# Design review: a minibinder against an OsmC family protein

The target was an OsmC family protein from unclassified Acidithiobacillales, possibly a single domain of it: MSRRVFRLRLEARYQEPENLIAELEAQSEEEGQWREFVLGPAVPGFLIFVYAIANCQHQNLRLGATECGLALDMADGLVEVVTDAAWRMESLHVRFEAQLRSGRATREDVDHVIARMRGCPVSVNLADIPDVEISVRLI

The starting design was a 65-residue, three-helix minibinder: SDVDFADMTAEQFEAWLRENGYDDIAELLGRLMEAYEKDGPKVPTDEQNEDLAQIFQVFAKAMQQ

In silico complex, binder last:
Amino acid sequence: MSRRVFRLRLEARYQEPENLIAELEAQSEEEGQWREFVLGPAVPGFLIFVYAIANCQHQNLRLGATECGLALDMADGLVEVVTDAAWRMESLHVRFEAQLRSGRATREDVDHVIARMRGCPVSVNLADIPDVEISVRLI
Amino acid sequence: SDVDFADMTAEQFEAWLRENGYDDIAELLGRLMEAYEKDGPKVPTDEQNEDLAQIFQVFAKAMQQ
Repeated sequence: MSRRVFRLRLEARYQEPENLIAELEAQSEEEGQWREFVLGPAVPGFLIFVYAIANCQHQNLRLGATECGLALDMADGLVEVVTDAAWRMESLHVRFEAQLRSGRATREDVDHVIARMRGCPVSVNLADIPDVEISVRLI
Repeated sequence: SDVDFADMTAEQFEAWLRENGYDDIAELLGRLMEAYEKDGPKVPTDEQNEDLAQIFQVFAKAMQQ
């Protein structure tokens, strides 16, 4: 069975007001090693797809946290996509950890952010994926 | 569908977009790649995030054929 695994990592720092992104770094996994992700002409086209998923998830995390009145300091996210030999997506796993600048998130805050991320227009178009996991920790 | 995404690079996808009537989307992809090459990973603007979403939607449709 020919499976393909794609992993992309985002690291972000934020600034006031409204959790504006101050710094963003992207890395992709190639041959078991993390390398700087470069959106250029030679990149595998499917990694553009994974990058768009990662950006959409991250944007909804940021906006969701902002709606809850949470101030973010930094976040680290991992997006993993697995396809079969026919390029059909078998799984989409999204995991973010975000550090608050101060205070703490309530359970309701976390639920709101997760709901935002699950409502991402990119992920809604992938409704037929049998294994979807989207999680966030606000610490 | 005649599209084989298994071996397609971003450059080849851009060419496919132009050949299939998505010239405006191909232009968006080209500008995003040029900006990324010039400055490396960047804080995406709201416009750039919207551009990525449009590119994603076309790519997703092509994959689901």

All structures and binding outcomes here are computational predictions, and none has been measured.

Binder M8, A10 and E11, around the start of helix 1, formed backbone hydrogen bonds with the target stretch from P41 to G45. Helix 2 laid M33 and Y36 along target F37 to G40. Helix 3 set L52, F56, F59, A60 and M63 against a largely hydrophobic face that included target F46, F49 and Y51.

## Helix 3 and the hydrophobic face

The first mutant combined F56A and F59Y. Binder F56 had touched target F49, A52, I53, V122 and L126, while F59 lay against target G45, F46 and F49. Predicted affinity rose, and this became the working design. A56 reached only target F49, but Y59 kept the old ring's contacts and added a hydrogen bond to the backbone of target F46. The new hydroxyl may explain the gain, though neither change was tested alone.

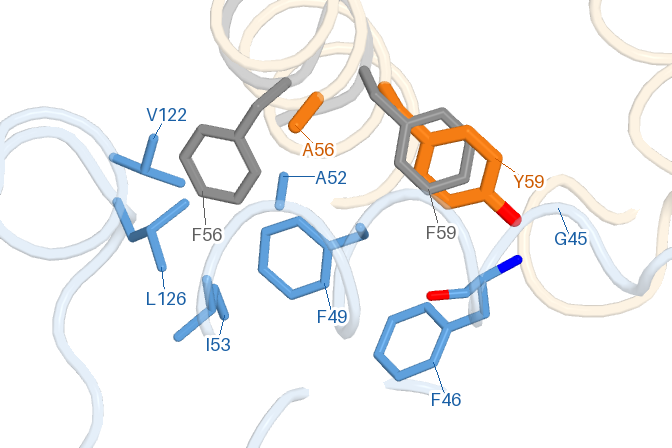
F56A and F59Y, with old side chains in gray, new ones in orange, and target residues including F46, F49 and V122 in blue. Only one of the repeated predictions is pictured each time, with dashes for its possible hydrogen bonds; some don't hold up in repeat predictions, and the text doesn't count them.

Next came P41G with A56F. Binder P41 had no steady partner, and A56 touched target F49. The modelled interaction was about as strong as before, so neither change was kept. The restored phenylalanine regained its broad contacts and reached target M89, while binder Y59 lost its hydrogen bond and G41 stayed free. These gains and losses may have cancelled.

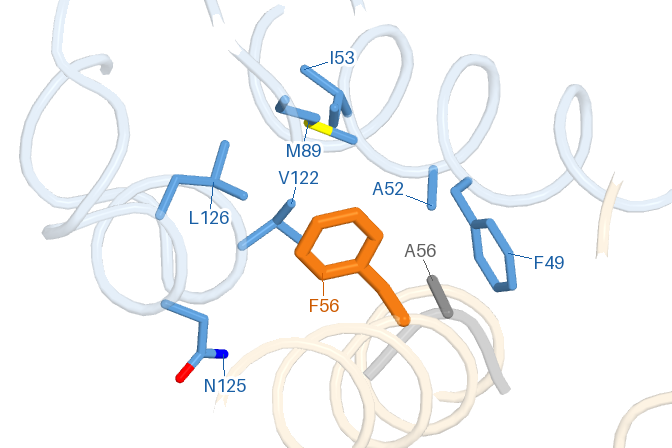
A56F among target F49, A52, I53, M89, V122 and L126.

M8W and A56L altered a methionine whose backbone bonded to target G45 and the alanine beside target F49. Predicted affinity fell sharply, and the pair was dropped. The binder could no longer be placed reliably, leaving no contacts to interpret. Added bulk at either site could have been responsible.

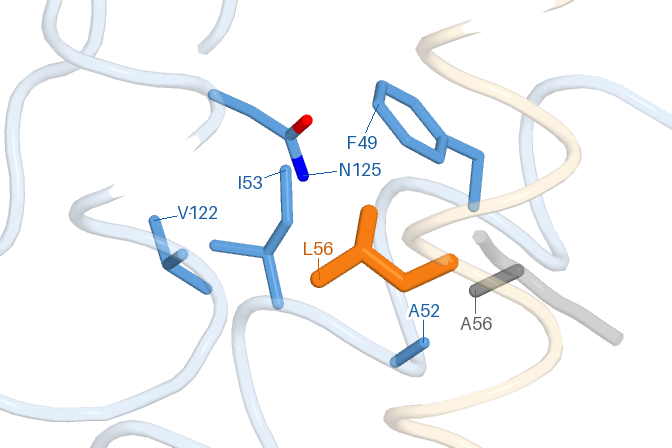
A56L with target F49, A52, I53, V122 and N125.

## Helix 2 and the surface around target Y51

Y36W replaced a tyrosine that touched target V38 and L39 and hydrogen-bonded to the backbone of target F37. The change was expected to enhance affinity and was carried forward. W36 gave up the hydrogen bond but lay across target F37, V38, L39 and Y51. The broader indole ring probably offered more to this nonpolar patch than the hydroxyl had.

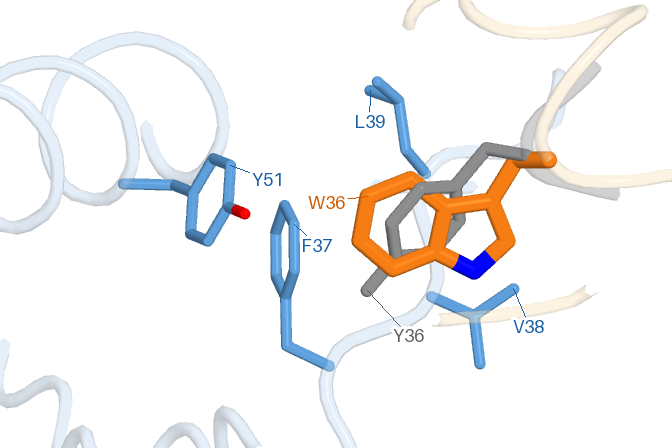
Y36W beside target F37, V38, L39 and Y51.

M8F was then paired with L52E. Binder M8 held its backbone bond to target G45, and L52 rested on target Y51 and A52. The predicted effect was strongly negative, and the working design stood. No dependable bound arrangement emerged. Burying a carboxylate in place of leucine is a plausible cause, although this mutant did not separate the changes.

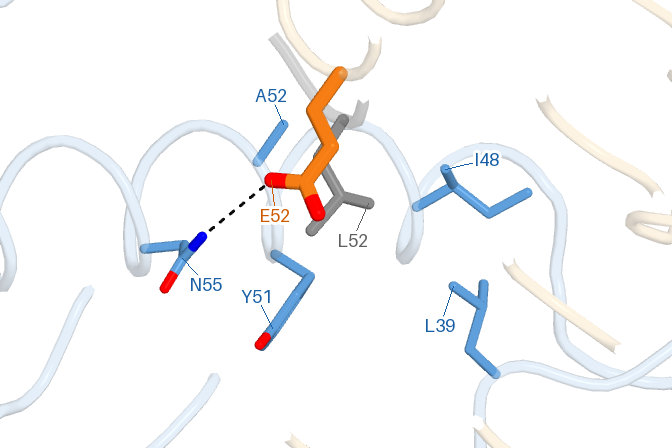
L52E with target L39, I48, Y51, A52 and N55.

## Along the target's P41 loop

A10Q lengthened an alanine that touched target P41 and made backbone hydrogen bonds with target P41 and V43. The modelled interaction became much weaker, so alanine stayed. Q10 contacted target P41 and I48 but lost those bonds, and binder E11 also let go of target P41. The longer side chain seems to have pushed the backbones apart, at a cost that new helix 3 contacts did not repay.

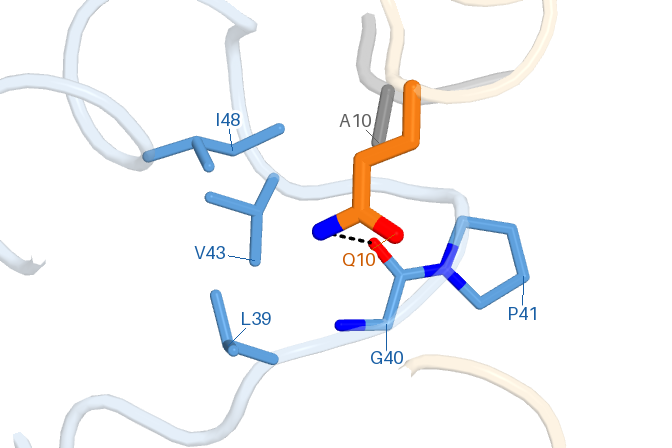
A10Q near target G40, P41, V43 and I48.

Another mutant carried M33E and L52S. Binder M33 had lain along target L39, G40 and P41, and L52 against target Y51 and A52. The pair was expected to reduce affinity greatly and was discarded. The binder's position became too uncertain to read contacts from. Both changes put polar groups on nonpolar surface, and either might account for the loss.

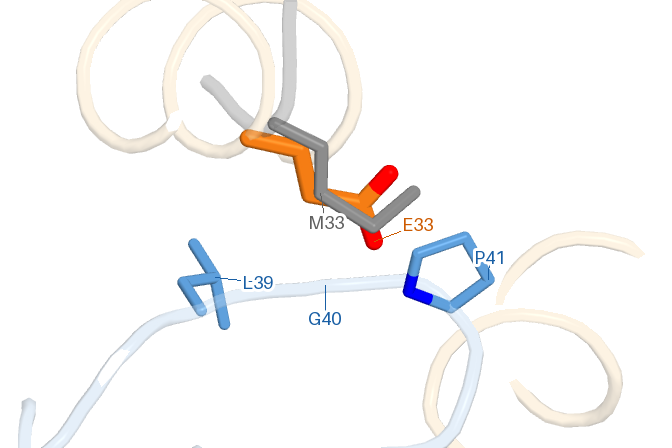
M33E with target L39, G40 and P41.

A10F returned to the alanine bonded to the backbone of target P41 and V43. Predicted affinity dropped steeply, and the change was not retained. F10 preserved those bonds and touched target G45 and I48, but binder E11 lost its backbone bond and W36 left target F37 and V38. Accommodating the ring probably shifted neighbouring parts of the binder.

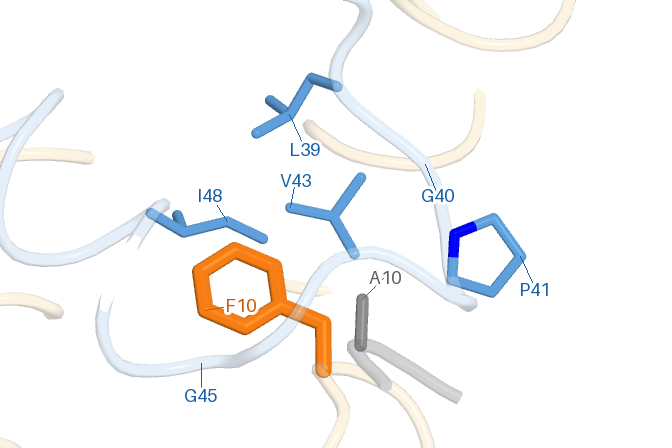
A10F beside target P41, V43, G45 and I48.

## The binder's loops and the flank of helix 3

F5Y and V43E both fell in binder loops. F5 had no consistent target contact, whereas binder V43 touched target I21 and E23. The modelled interaction weakened greatly, and both were set aside. Y5 only grazed target G45, F46 and W87, and E43 merely brushed target L24. Glutamate may have been repelled by target E23 while also sacrificing valine's hydrophobic contact, but its share was not isolated.

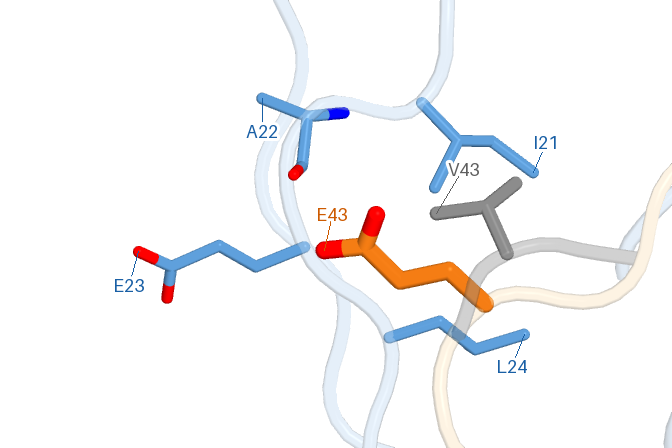
V43E with target I21, A22, E23 and L24.

P44M and A60Y changed a binder proline that touched target L24 and an alanine that touched target F49. The predicted effect was positive, and both entered the working design. M44 met target L39, and Y60 spread over target F49, M89 and L126. Helix 2 also resettled, with W36 reaching target G40 and I48 and E37 reaching target P41, while M33 lost some contact. Fuller coverage of hydrophobic surface was a likely reason, and either change could have contributed.

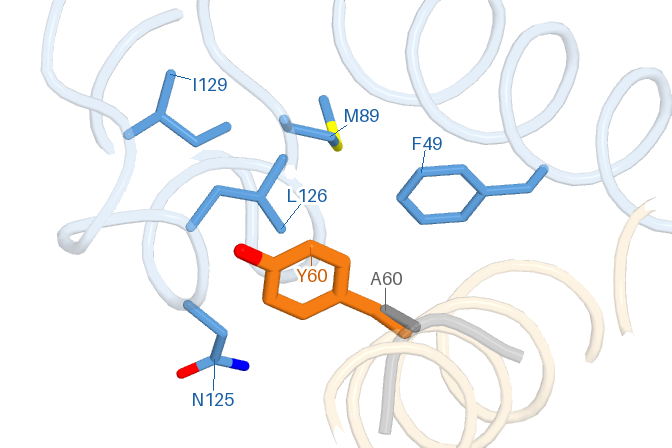
A60Y among target F49, M89, N125, L126 and I129.

## The start of helix 1 and the length of helix 3

M8F and A10V altered residues whose backbones bonded to target G45 and to target P41 and V43, respectively. Predicted affinity fell, and the mutant was not adopted. The bonds survived and V10 added contacts with target G40 and I48, but binder W36 lost those same partners, suggesting competition for space. Because F8 was compatible with a defined complex here, L52E looked the likelier culprit in the earlier pairing.

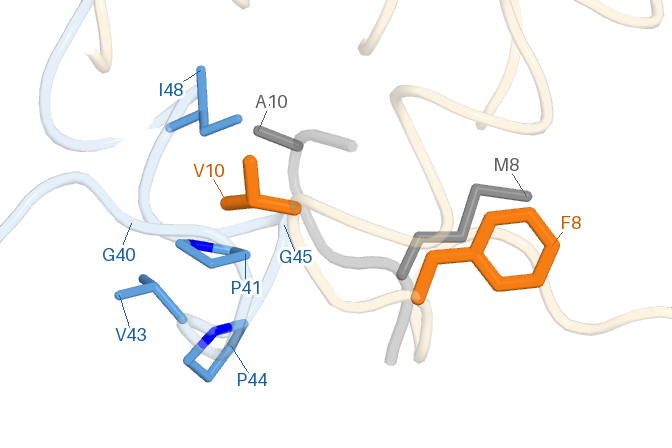
A10V and M8F along target G40, P41, V43, G45 and I48.

Y59I and Y60A replaced the adjacent tyrosines. Y59 had touched target G45, F46 and F49 and bonded to the F46 backbone, while Y60 covered target F49, M89 and L126. The modelled interaction was far weaker, so the tyrosines remained. I59 touched target I48 and F49 without the hydrogen bond, and A60 retained only target F49. Losing both aromatic surface and a polar anchor probably explains the result.

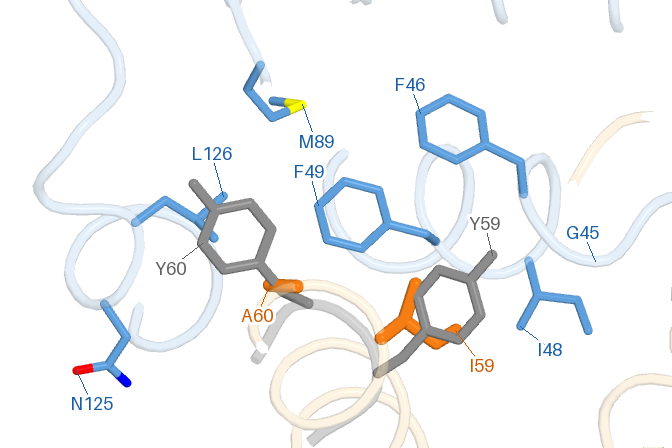
Y60A and Y59I with target F46, I48, F49, M89 and L126.

N49K replaced a binder asparagine that hydrogen-bonded to target N55 and touched target Q59. It was expected to reduce affinity and was left out. K49 bonded to target Q59 instead, but its positive charge sat close to target R62. Repulsion and the lost bond to target N55 were plausible costs.

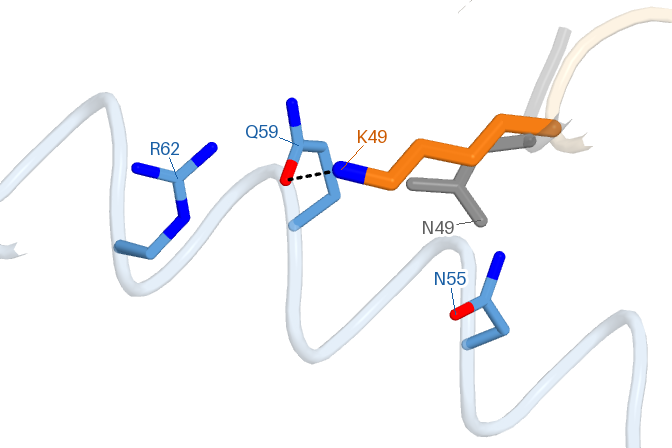
N49K near target N55, Q59 and R62.

T9N was combined with A10V. Binder T9 rested on target A42, and A10 held the backbone of target P41 and V43. The predicted effect was negative, leaving the working design unchanged. N9 still touched target A42, while V10 again took over W36's contacts with target G40 and I48. The repeated pattern pointed to valine's bulk, although A10V was never tested alone.

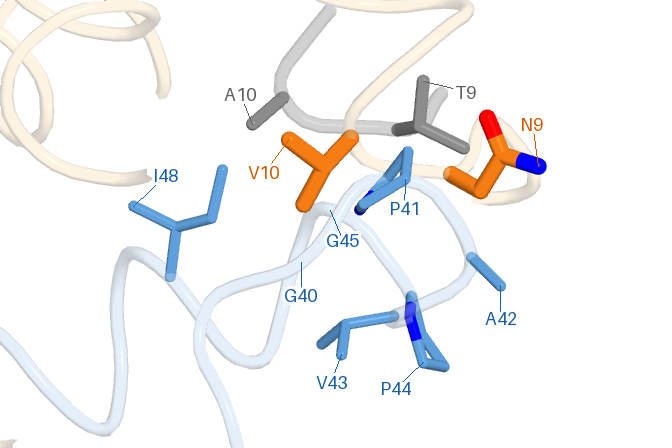
A10V and T9N beside target G40, P41, A42, V43 and I48.

## The rim near target W87

D7N and Q64K lay near opposite ends of the binder. D7 had no regular partner, and Q64 hydrogen-bonded to the backbone of target W87. The modelled interaction grew stronger, and both were kept. K64 formed a salt bridge with target D128, while N7 only skimmed target W87. The charge pair was the more evident explanation, but removing the aspartate's charge may also have helped.

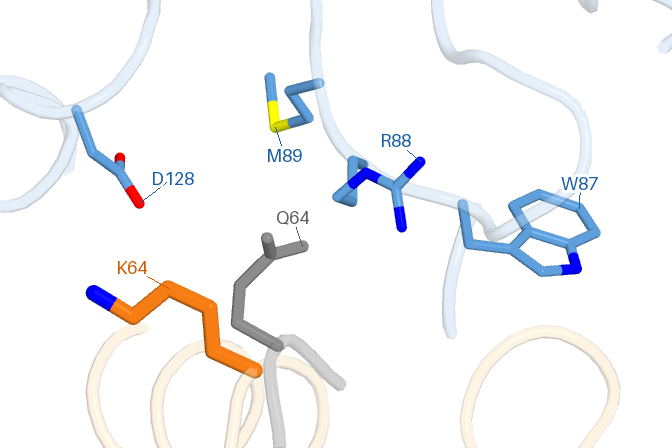
Q64K with target W87, R88, M89 and D128.

A6G came with L28K. Binder A6 touched target W87 and made a backbone bond with target F46, while L28 had no lasting contact. Predicted affinity was essentially unchanged, and the working design was retained. G6 made only glancing contact with those target residues, and K28 stayed off the interface. The contacts did not explain why loosening position 6 cost so little.

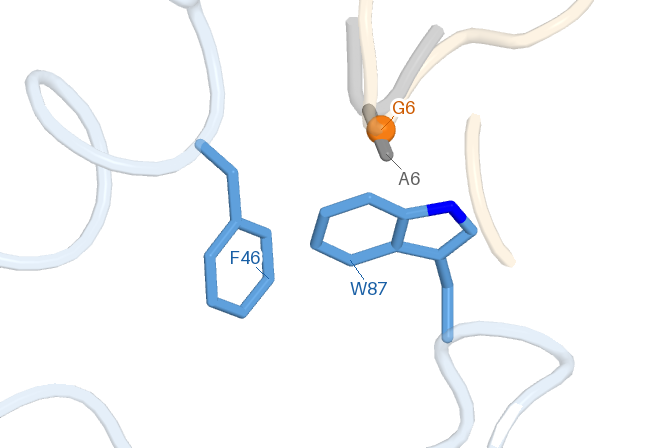
A6G beside target F46 and W87.

## What the target wants from a binder

The best design overall carried D7N, Y36W, P44M, F56A, F59Y, A60Y and Q64K. Its interface was modelled with confidence, and its predicted binding was far stronger than that of the starting design.

Its sequence was: SDVDFANMTAEQFEAWLRENGYDDIAELLGRLMEAWEKDGPKVMTDEQNEDLAQIAQVYYKAMKQ

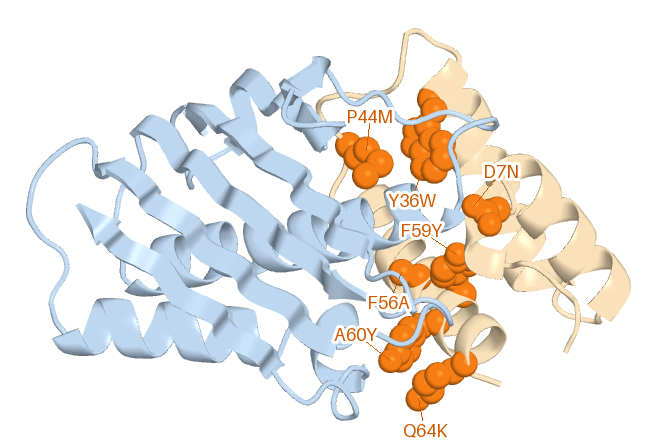
The final complex, with the target in pale blue, the binder in pale orange and side chains that differ from the start as orange spheres.

The predictions favored a close backbone fit between binder positions 8, 10 and 11 and target P41 to G45, with alanine at 10. Every larger residue tried there lowered predicted affinity, alone or in a pair. They also favored tryptophan at binder 36 beside target L39, and designs with tyrosines at 59 and 60 around target F49. In the final complex, those tyrosines also hydrogen-bonded to the target's F46 backbone and D128, respectively. Alongside Y59, alanine sufficed at binder 56.

At the edges, the predictions favored neutral asparagine at binder 49 and the design with lysine at 64 facing target D128. Final salt bridges also joined binder K42 to target E36 and binder D46 to target R62, though neither was varied.

Besides bulk at position 10, the predictions argued against positive charge near target R62 and against removing both tyrosines. They also supported keeping binder 33, 43 and 52 hydrophobic, since every mutant with a polar or acidic residue there fared far worse, though each carried a second change.